The binder covers a highly charged patch on a SnoaL-like domain-containing protein from Cutaneotrichosporon. Strands in this patch display arginines alongside acidic side chains, and an adjoining loop offers backbone groups for hydrogen bonding. The binder is a nanobody of 113 residues.

Target sequence: MSVPAHIQSFVDDFYAKSDARDKAAWVDCFTPDANLDLAGKVGKGSEGIGKVCDGVWEGLARRQHHVHGIYINPAVENDVVVLGSIDMDRKDGIEIRGVEWGGRMQLKDGKLADYKVWVLPPPAKSG

Starting nanobody: EVQLVESGGGVVQPGGSLRLSCVASRIIVSKSEMAWYRQTPGNQRDWLATINKRAIELYADSVKGRFTVSRDNAKNTVYLQMNSLRPEDTALYYCRDFDRSYWGQGTLVTVSS

Folding the sequences together gives this model.
């Protein structure tokens, strides 16, 4: 089953806006009363979601999402799972690469009504 | 091999200006997210400014209004215009390509009264 074009376009645009640091455009991807949960950082509505956006940039000079897969449930319209990774560059010059995440999106009328992200921490040191 | 060559550092008095250059080879600066950092001895590097692939400029609060990042695509060069320099701006200045995790060699800026 191929991913519908409107879902592919939404996902590409959503992460591009996030990586561009375009807070207003990124928040506009959500419905006015949407729920956001970024690995326990919770926001509701445009104002709350905007505050979460500010928080994810703290201490970072760069964020770059990489989408690895988009998965849909053909029985539940607009219920989308996205798997990917993120690269980050800290303001102190430390590089963070390949942090894996998964996200579940519930779309309504071309906007995101609910978005929940799980983030896998880097592997623990084996010693 | 990717090379980033910084130049334009020197000794200036407080309130002075300098323009740093970062000439790149084996990458295309207009297709890269390029940044300036600086470092003093014994400290971590400190991010100053970024110019991204869409030419959007971002600045650290400590330099906003005094420093300007720009690029010349024909010369494959990124610039840092530094105005109203202060003694605390004394540092080794680095150009960086985020996409390739590459650091330049640095150029020394000394602001002395």
């Amino acid at each position: 089953m191929s991913v519908p074009a409107h879902i592919q376009s939404f996902v590409d645009d959503f992460y591009a806006k996030s990586d561009a640091r375009d807070k207003a455009a990124w928040v506009d991807c959500f419905t006015p009363d949407a729920n956001l949960d970024l690995a326990g950082k919770v926001g509701k509505g445009s104002e709350g979601i905007g505050k979460v956006c500010d928080g994810v940039w703290e201490g970072l000079a760069r964020r770059q999402h990489h989408v690895h897969g988009i998965y849909i449930n053909p029985a539940v319209e607009n219920d989308v799972v996205v798997l990917g990774s993120i690269d980050m560059d800290r303001k102190d010059g430390i590089e963070i690469r390949g942090v894996e995440w998964g996200g579940r999106m519930q779309l309504k009328d071309g906007k995101l009504a609910d978005y929940k992200v799980w983030v896998l921490p880097p592997p623990a040191k084996s010693g | 091999e990717v090379q980033l060559v910084e130049s334009g550092g020197g000794v200036v008095q407080p309130g002075g200006s300098l323009r740093l250059s970062c000439v790149a080879s084996r990458i295309i600066v207009s297709k890269s997210e390029m940044a300036w950092y600086r470092q003093t001895p014994g400290n971590q590097r400190d991010w100053l400014a970024t110019i991204n692939k869409r030419a959007i400029e971002l600045y650290a609060d400590s330099v906003k209004g005094r420093f300007t990042v720009s690029r010349d695509n024909a010369k494959n060069t990124v610039y840092l215009q530094m105005n109203s320099l202060r003694p605390e701006d004394t540092a080794l200045y680095y150009c960086r390509d985020f996409d390739r995790s590459y650091w330049g060699q640095g150029t020394l800026v000394t602001v002395s009264s």

Residues are numbered sequentially along each chain, not by an antibody scheme. All structures and binding outcomes here are computed predictions, with no experimental measurements behind them.

In the starting model, the binder's Glu33 in CDR1 and Phe98 and Asp99 in CDR3 gather around target Arg62. Also in CDR3, Arg96 pairs with target Asp89 and Glu95, while Ser101 reaches target Glu95 and Arg97. Leu58 in CDR2 rests on target Arg21, and the framework residues Tyr37, Gln44, Trp47 and Trp103 cover the target from Arg90 to Gly93. Each step mutates the parent, meaning the best nanobody design so far.

Step 1. Does changing Thr50 to Ser and Arg96 to Phe reduce the binder's predicted affinity?

Prediction: Yes, greatly, and the parent stays. In the parent, Thr50 in CDR2 only grazes target Ala61, whereas Arg96 forms salt bridges with target Asp89 and Glu95. Phenylalanine cannot pair with those acids, a plausible cost, though this step does not separate the mutations. The variant cannot be placed reliably on the target, so its contacts are unknown.

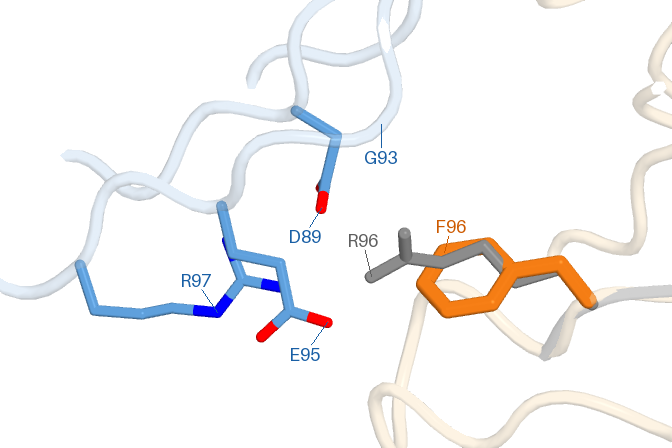
Arg96 to Phe is overlaid on the parent's pose, with the old side chain gray, the new one orange, and target Asp89, Gly93, Glu95 and Arg97 blue. Here and below, any dashes link polar atoms that lie close in one sampled model; the text goes by what most predictions agree on, which may be fewer bonds.

Step 2. Is predicted binding gained or reduced with Phe98 to Tyr?

Prediction: Reduced, by a wide margin, so the mutation is dropped. The binder's Phe98 lies against target Arg62 and Asp89. Tyrosine keeps the ring but adds a hydroxyl, which may lack room or a hydrogen-bond partner. No dependable model of the complex emerges to check this.

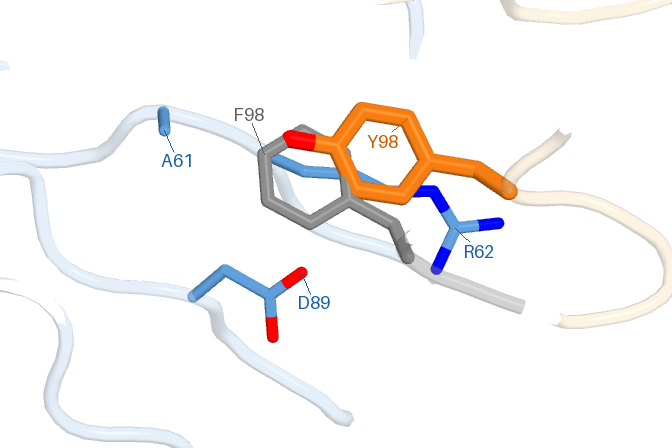
Phe98 to Tyr is shown with target Ala61, Arg62 and Asp89.

Step 3. Weaker or stronger in the model: the binder with Glu33 to Gln and Arg96 to Tyr?

Prediction: Much weaker, and neither mutation is kept. The parent's Glu33 pairs with target Arg62, and its Arg96 with target Asp89 and Glu95. Both replacements are neutral, and the variant has no well-defined placement. Lost charge pairing is a reasonable inference, but the share of each mutation is unknown.

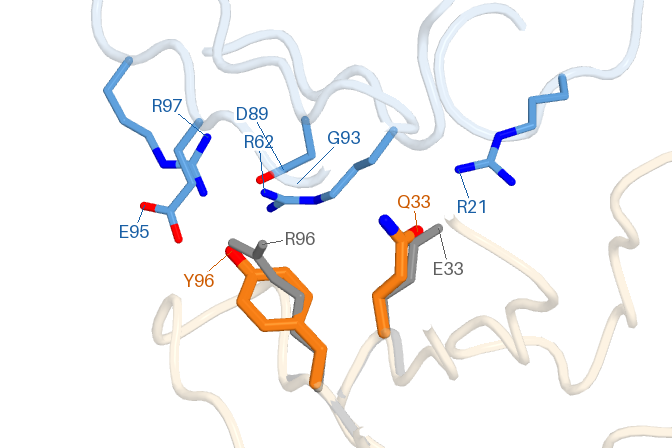
Glu33 to Gln and Arg96 to Tyr are overlaid on the parent's pose near target Arg62, Asp89 and Glu95.

Step 4. Is the Ser101 to His variant expected to be a stronger or weaker binder than the parent?

Prediction: Far weaker, so serine stays. Its small hydroxyl side chain sits where the binder hydrogen-bonds to target Glu95 and Arg97. Histidine can also form hydrogen bonds, but its ring may be too bulky for this part of CDR3. How the variant would sit is unresolved.

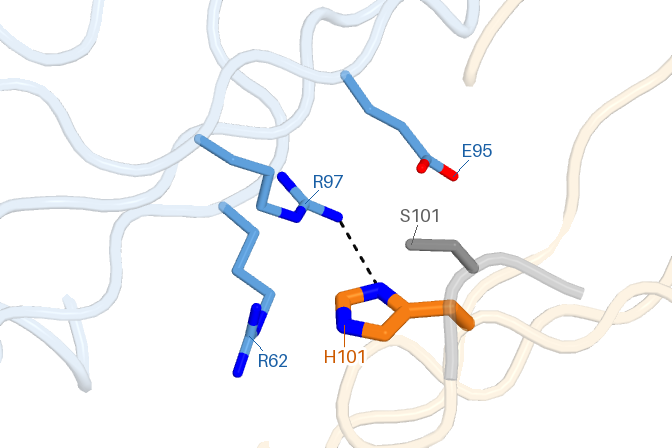
Ser101 to His appears beside target Arg62, Glu95 and Arg97.

Step 5. Can you tell whether the variant with Leu58 to Gln and Phe98 to Trp gains or loses predicted affinity?

Prediction: It loses a great deal and is set aside. Leu58 gives the parent a nonpolar contact with target Arg21, and Phe98 fits against target Arg62 and Asp89. Added polarity at the first site or a larger ring at the second could be responsible, and there is no trustworthy pose to help distinguish them.

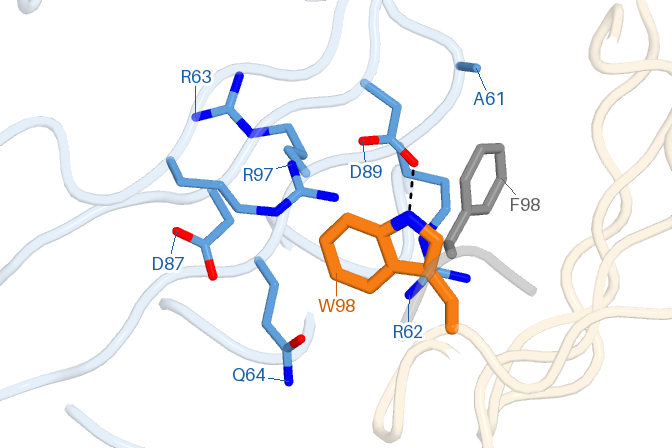
Phe98 to Trp is shown among target residues including Arg62, Gln64, Asp89 and Arg97.

Step 6. Where does the Phe98 to Thr variant land relative to the parent?

Prediction: Far below it, leaving the parent unchanged. Threonine is short, branched and polar, so it probably cannot replace the broad face that phenylalanine presents to target Arg62 and Asp89. Its own contacts cannot be assigned with confidence.

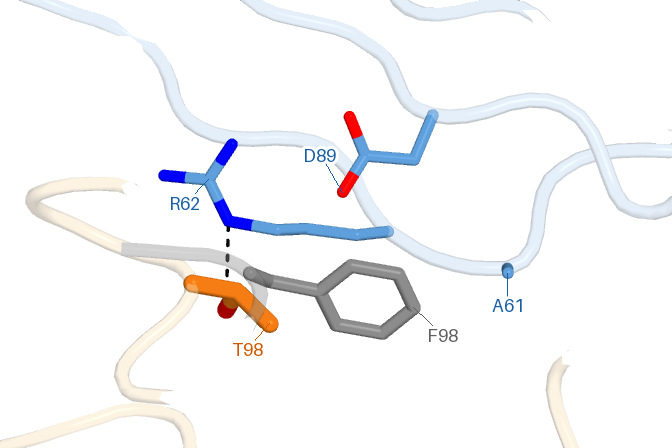
Phe98 to Thr appears with target Ala61, Arg62 and Asp89.

Step 7. Does changing Phe98 to Arg and Ser101 to Lys lower the computed affinity?

Prediction: Yes, sharply, and both are discarded. In the parent, Phe98 touches target Arg62 and Ser101 bonds to target Arg97, so both new positive charges would arrive near arginines. Repulsion may outweigh any attraction to the nearby acids, although the variant's placement is uncertain and losing the ring could be enough alone.

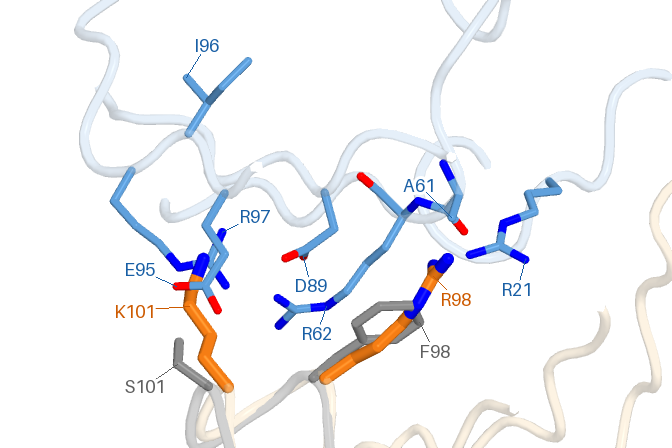
Phe98 to Arg and Ser101 to Lys are overlaid on the parent's pose near target Arg62, Asp89, Glu95 and Arg97.

Step 8. Is modelled binding gained or reduced with Asp99 to Tyr?

Prediction: Greatly reduced, so aspartate is retained. The binder's Asp99 makes a salt bridge with target Arg62, and the tyrosine variant finds no convincing position on the target. This suggests that a large neutral ring is a poor substitute for a compact negative charge here.

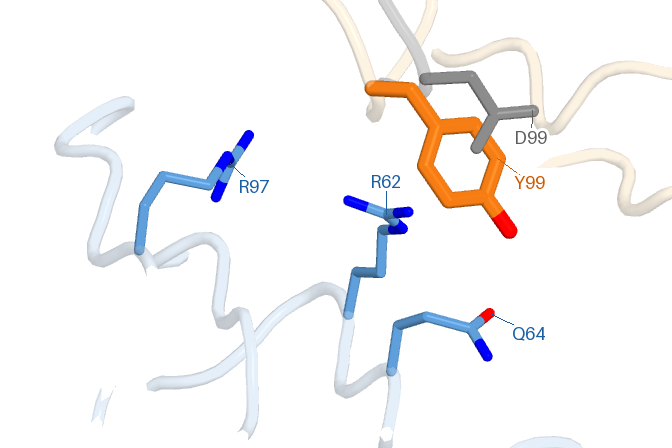
Asp99 to Tyr is laid onto the parent's pose beside target Arg62, Gln64 and Arg97.

Step 9. Weaker or stronger, as computed: the binder with Leu58 to Phe and Phe98 to Tyr?

Prediction: Much weaker, and the parent stands. The mutations alter the side chains that meet target Arg21 and target Arg62 and Asp89, respectively, and leave the complex poorly defined. Tyrosine at binder position 98 was already very costly alone in step 2, so little can be learned about a ring at position 58.

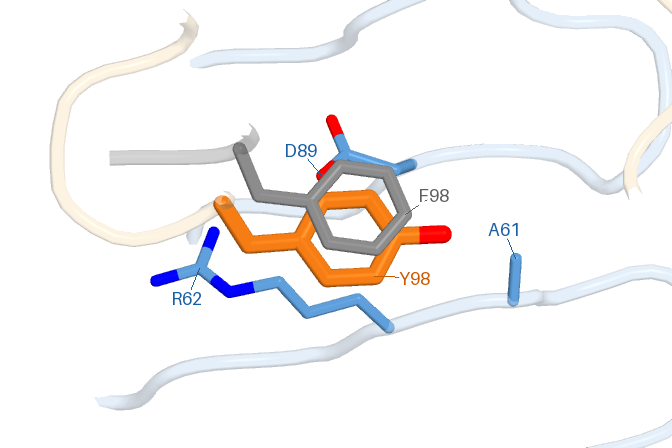
The Phe98 to Tyr mutation of this pair is drawn with target Ala61, Arg62 and Asp89.

Step 10. Is the Phe98 to Leu variant modelled as a stronger or weaker binder than the parent?

Prediction: Far weaker, and it is not carried forward. Leucine preserves nonpolar character next to target Arg62 and Asp89, yet gives no reliable pose. Hydrophobicity alone seems insufficient, perhaps because a flat aromatic ring lies against an arginine better than a branched chain does.

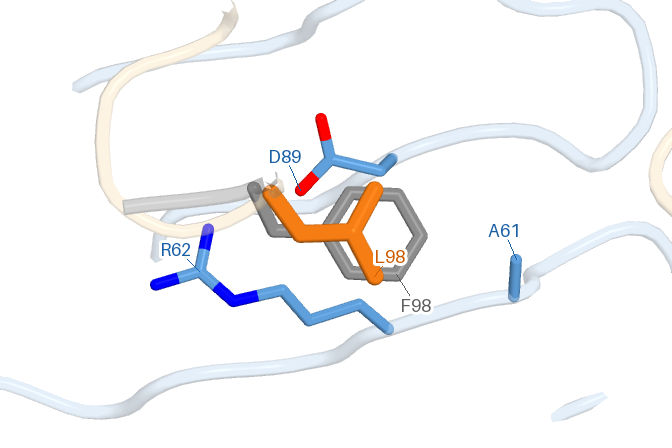
Phe98 to Leu is overlaid on the parent's pose with target Ala61, Arg62 and Asp89.

Step 11. Does the variant with Glu33 to Leu and Ser101 to Lys gain or lose predicted affinity?

Prediction: It loses heavily, and neither mutation survives. Leucine removes an acid that leans on and pairs with target Arg62. Lysine puts a long, positive chain where serine bonded to target Glu95 and Arg97. Either could be harmful, and the variant's contacts are too uncertain to say which.

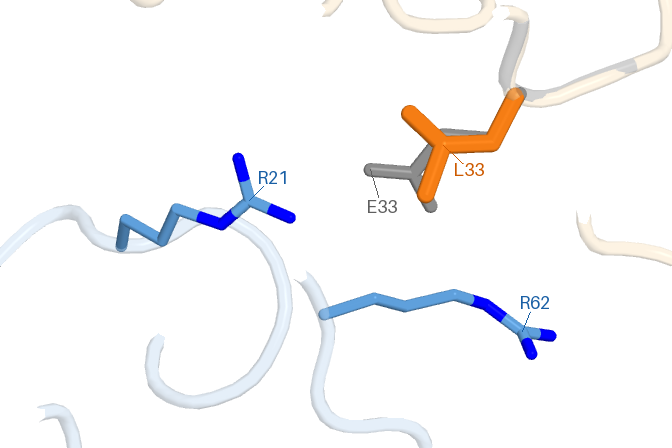
Glu33 to Leu is laid onto the parent's pose near target Arg21 and Arg62.

Step 12. Where does the Arg96 to Gly variant rank against the parent?

Prediction: Far below it, so the parent is kept. Glycine removes the side chain that bridges to target Asp89 and Glu95, and no clear binding arrangement remains. With this position changed alone, the result supports a need for positive charge facing those acids, though glycine may also loosen the base of CDR3.

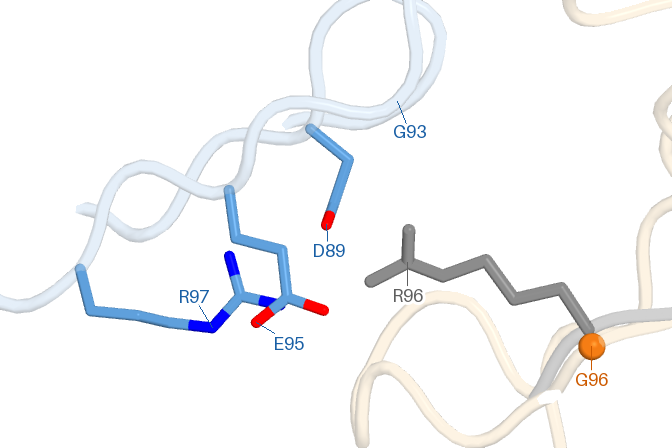
Arg96 to Gly is overlaid on the parent's pose near target Asp89, Gly93, Glu95 and Arg97.

Step 13. Does Ser101 to Asp reduce the binder's expected affinity?

Prediction: Yes, it reduces it, though less severely than the earlier steps, and serine stays. The hydrogen bonds to target Glu95 and Arg97 give way to a negative charge close to that same glutamate, and the binder shifts.

Its Gln44, Thr50 and Asn52 gain hydrogen bonds to the backbone of target Asp92, Ala61 and Ala20, respectively. However, its Glu33 loses the salt bridge to target Arg62, and its Tyr37 loses both the bond to the backbone of target Arg90 and the contact with target Gly93. Repulsion between the acids may drive a rearrangement that the new bonds do not repay.

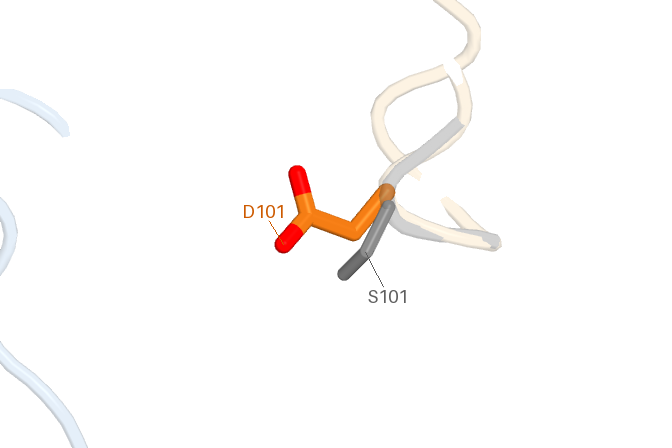
Ser101 to Asp is shown with the parent laid onto the variant's pose and no target residue near enough to draw.

Step 14. Is computed binding gained or reduced with Glu33 to Gly?

Prediction: Reduced, and by a lot, so glutamate remains. Glycine can neither rest against target Arg62 nor form a salt bridge with it, and it may make CDR1 more flexible. Without a credible pose for the variant, these possible causes cannot be separated.

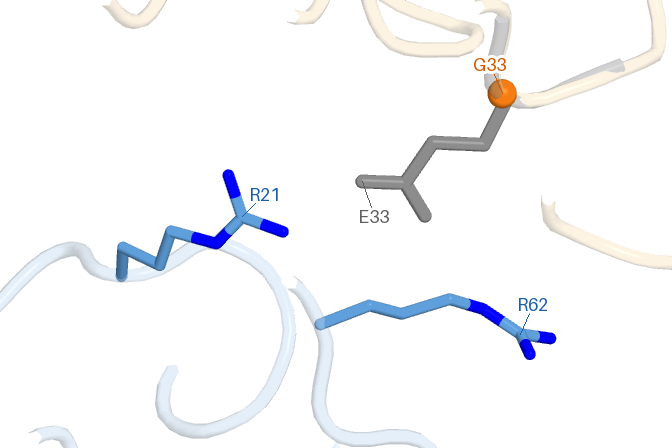
Glu33 to Gly is overlaid on the parent's pose beside target Arg21 and Arg62.

Step 15. Weaker or stronger in the model: the binder with Ser32 to His?

Prediction: Stronger, and this variant becomes the parent. Neither serine nor histidine at this CDR1 position makes a consistent contact with the target. Elsewhere, the binder's Arg96 stops packing against target Glu95 while keeping its salt bridges. The contacts do not explain the gain.

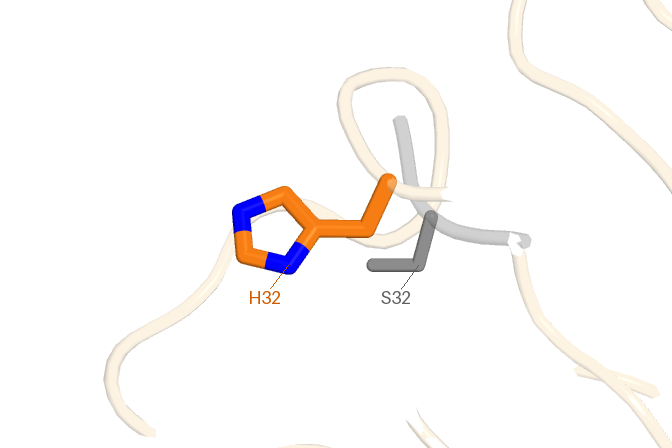
Ser32 to His is shown with no target residue close enough to draw.

Step 16. With His32 now in the binder, is the Phe98 to Leu variant predicted to be stronger or weaker than the parent?

Prediction: Far weaker, so the parent keeps Phe98. As in step 10, taking away the ring that meets target Arg62 and Asp89 leaves the binder without a dependable placement. The CDR1 mutation apparently does nothing to rescue leucine here.

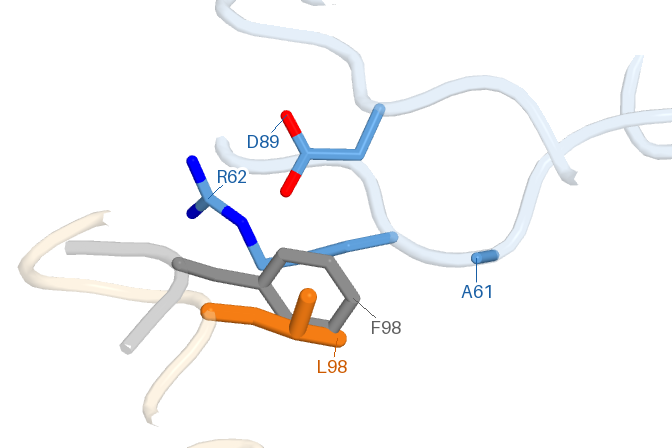
Phe98 to Leu is drawn beside target Ala61, Arg62 and Asp89.

Step 17. Can you tell whether the Arg96 to Lys variant gains or loses modelled affinity?

Prediction: It gains, and Lys96 joins His32 in the parent. Lysine keeps the salt bridges to target Asp89 and Glu95 and adds close packing against the latter. It still lies near the like charge of target Arg97, and the binder's Ser101 loses its hydrogen bond to target Glu95. Unlike phenylalanine, tyrosine and glycine, lysine preserves the positive charge, and its smaller charged tip may fit these acids better than arginine's does.

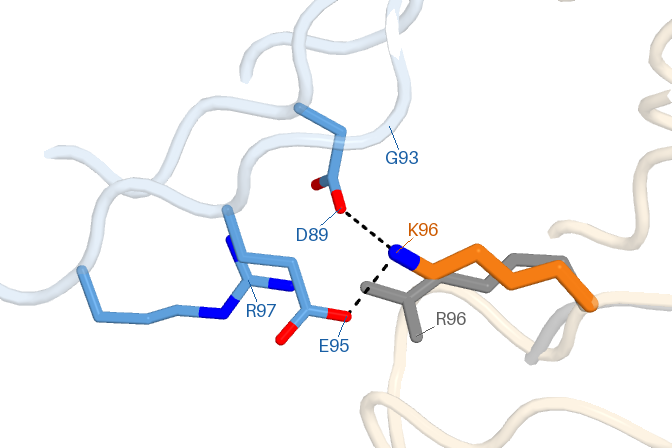
Arg96 to Lys appears with target Asp89, Gly93, Glu95 and Arg97.

Step 18. Where does the variant with Thr50 to Ser and Leu58 to Tyr land relative to the parent?

Prediction: Above it, and both mutations are kept. The parent's Leu58 only brushes target Arg21, whereas tyrosine lies against target Ala20 and Arg21 and hydrogen-bonds to the alanine's backbone. Binder position 50 has no lasting target contact before or after, and the binder's Glu33 gives up its salt bridge to target Arg62. The reach and hydroxyl of tyrosine offer a plausible explanation, but neither mutation is tested alone.

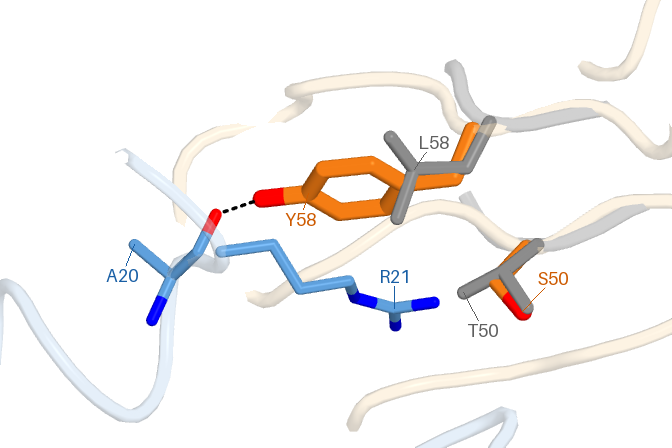
Leu58 to Tyr and Thr50 to Ser are shown with target Ala20 and Arg21.

The best design overall carries Ser32 to His, Thr50 to Ser, Leu58 to Tyr and Arg96 to Lys. It is predicted to be a far better binder than the starting nanobody, and its interface is modelled with confidence.

Final nanobody: EVQLVESGGGVVQPGGSLRLSCVASRIIVSKHEMAWYRQTPGNQRDWLASINKRAIEYYADSVKGRFTVSRDNAKNTVYLQMNSLRPEDTALYYCKDFDRSYWGQGTLVTVSS

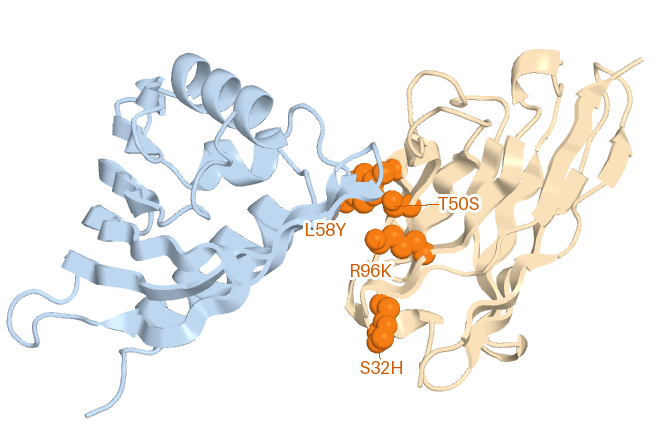
The whole final complex shows the target in pale blue and the binder in pale orange, with side chains that differ from the start as orange spheres.

Against this target, the predictions favor a CDR3 that matches both charge and shape. That means a positive side chain at binder position 96, preferably lysine, facing target Asp89 and Glu95, and aspartate at 99 pairing with target Arg62. They also favor phenylalanine at 98, which in the final model lies against target Arg62 and Asp89 and makes backbone hydrogen bonds with target Arg62 and Arg97. The binder's Glu33 is worth keeping too, as it still touches target Arg62 without the salt bridge.

Around this core, the binder's Tyr37, Gln44, Trp47 and Trp103 hold the target's Arg90 to Gly93 stretch through packing and hydrogen bonds, although no alternatives are tested there. Its Tyr58, favored together with Ser50, extends the interface to target Ala20, and its His32 helps for reasons that remain unclear. The predictions argue against removing the charge at binder positions 96 or 99, stripping the side chain from 33, putting a bulky or acidic residue at 101, or replacing Phe98, even with a close relative.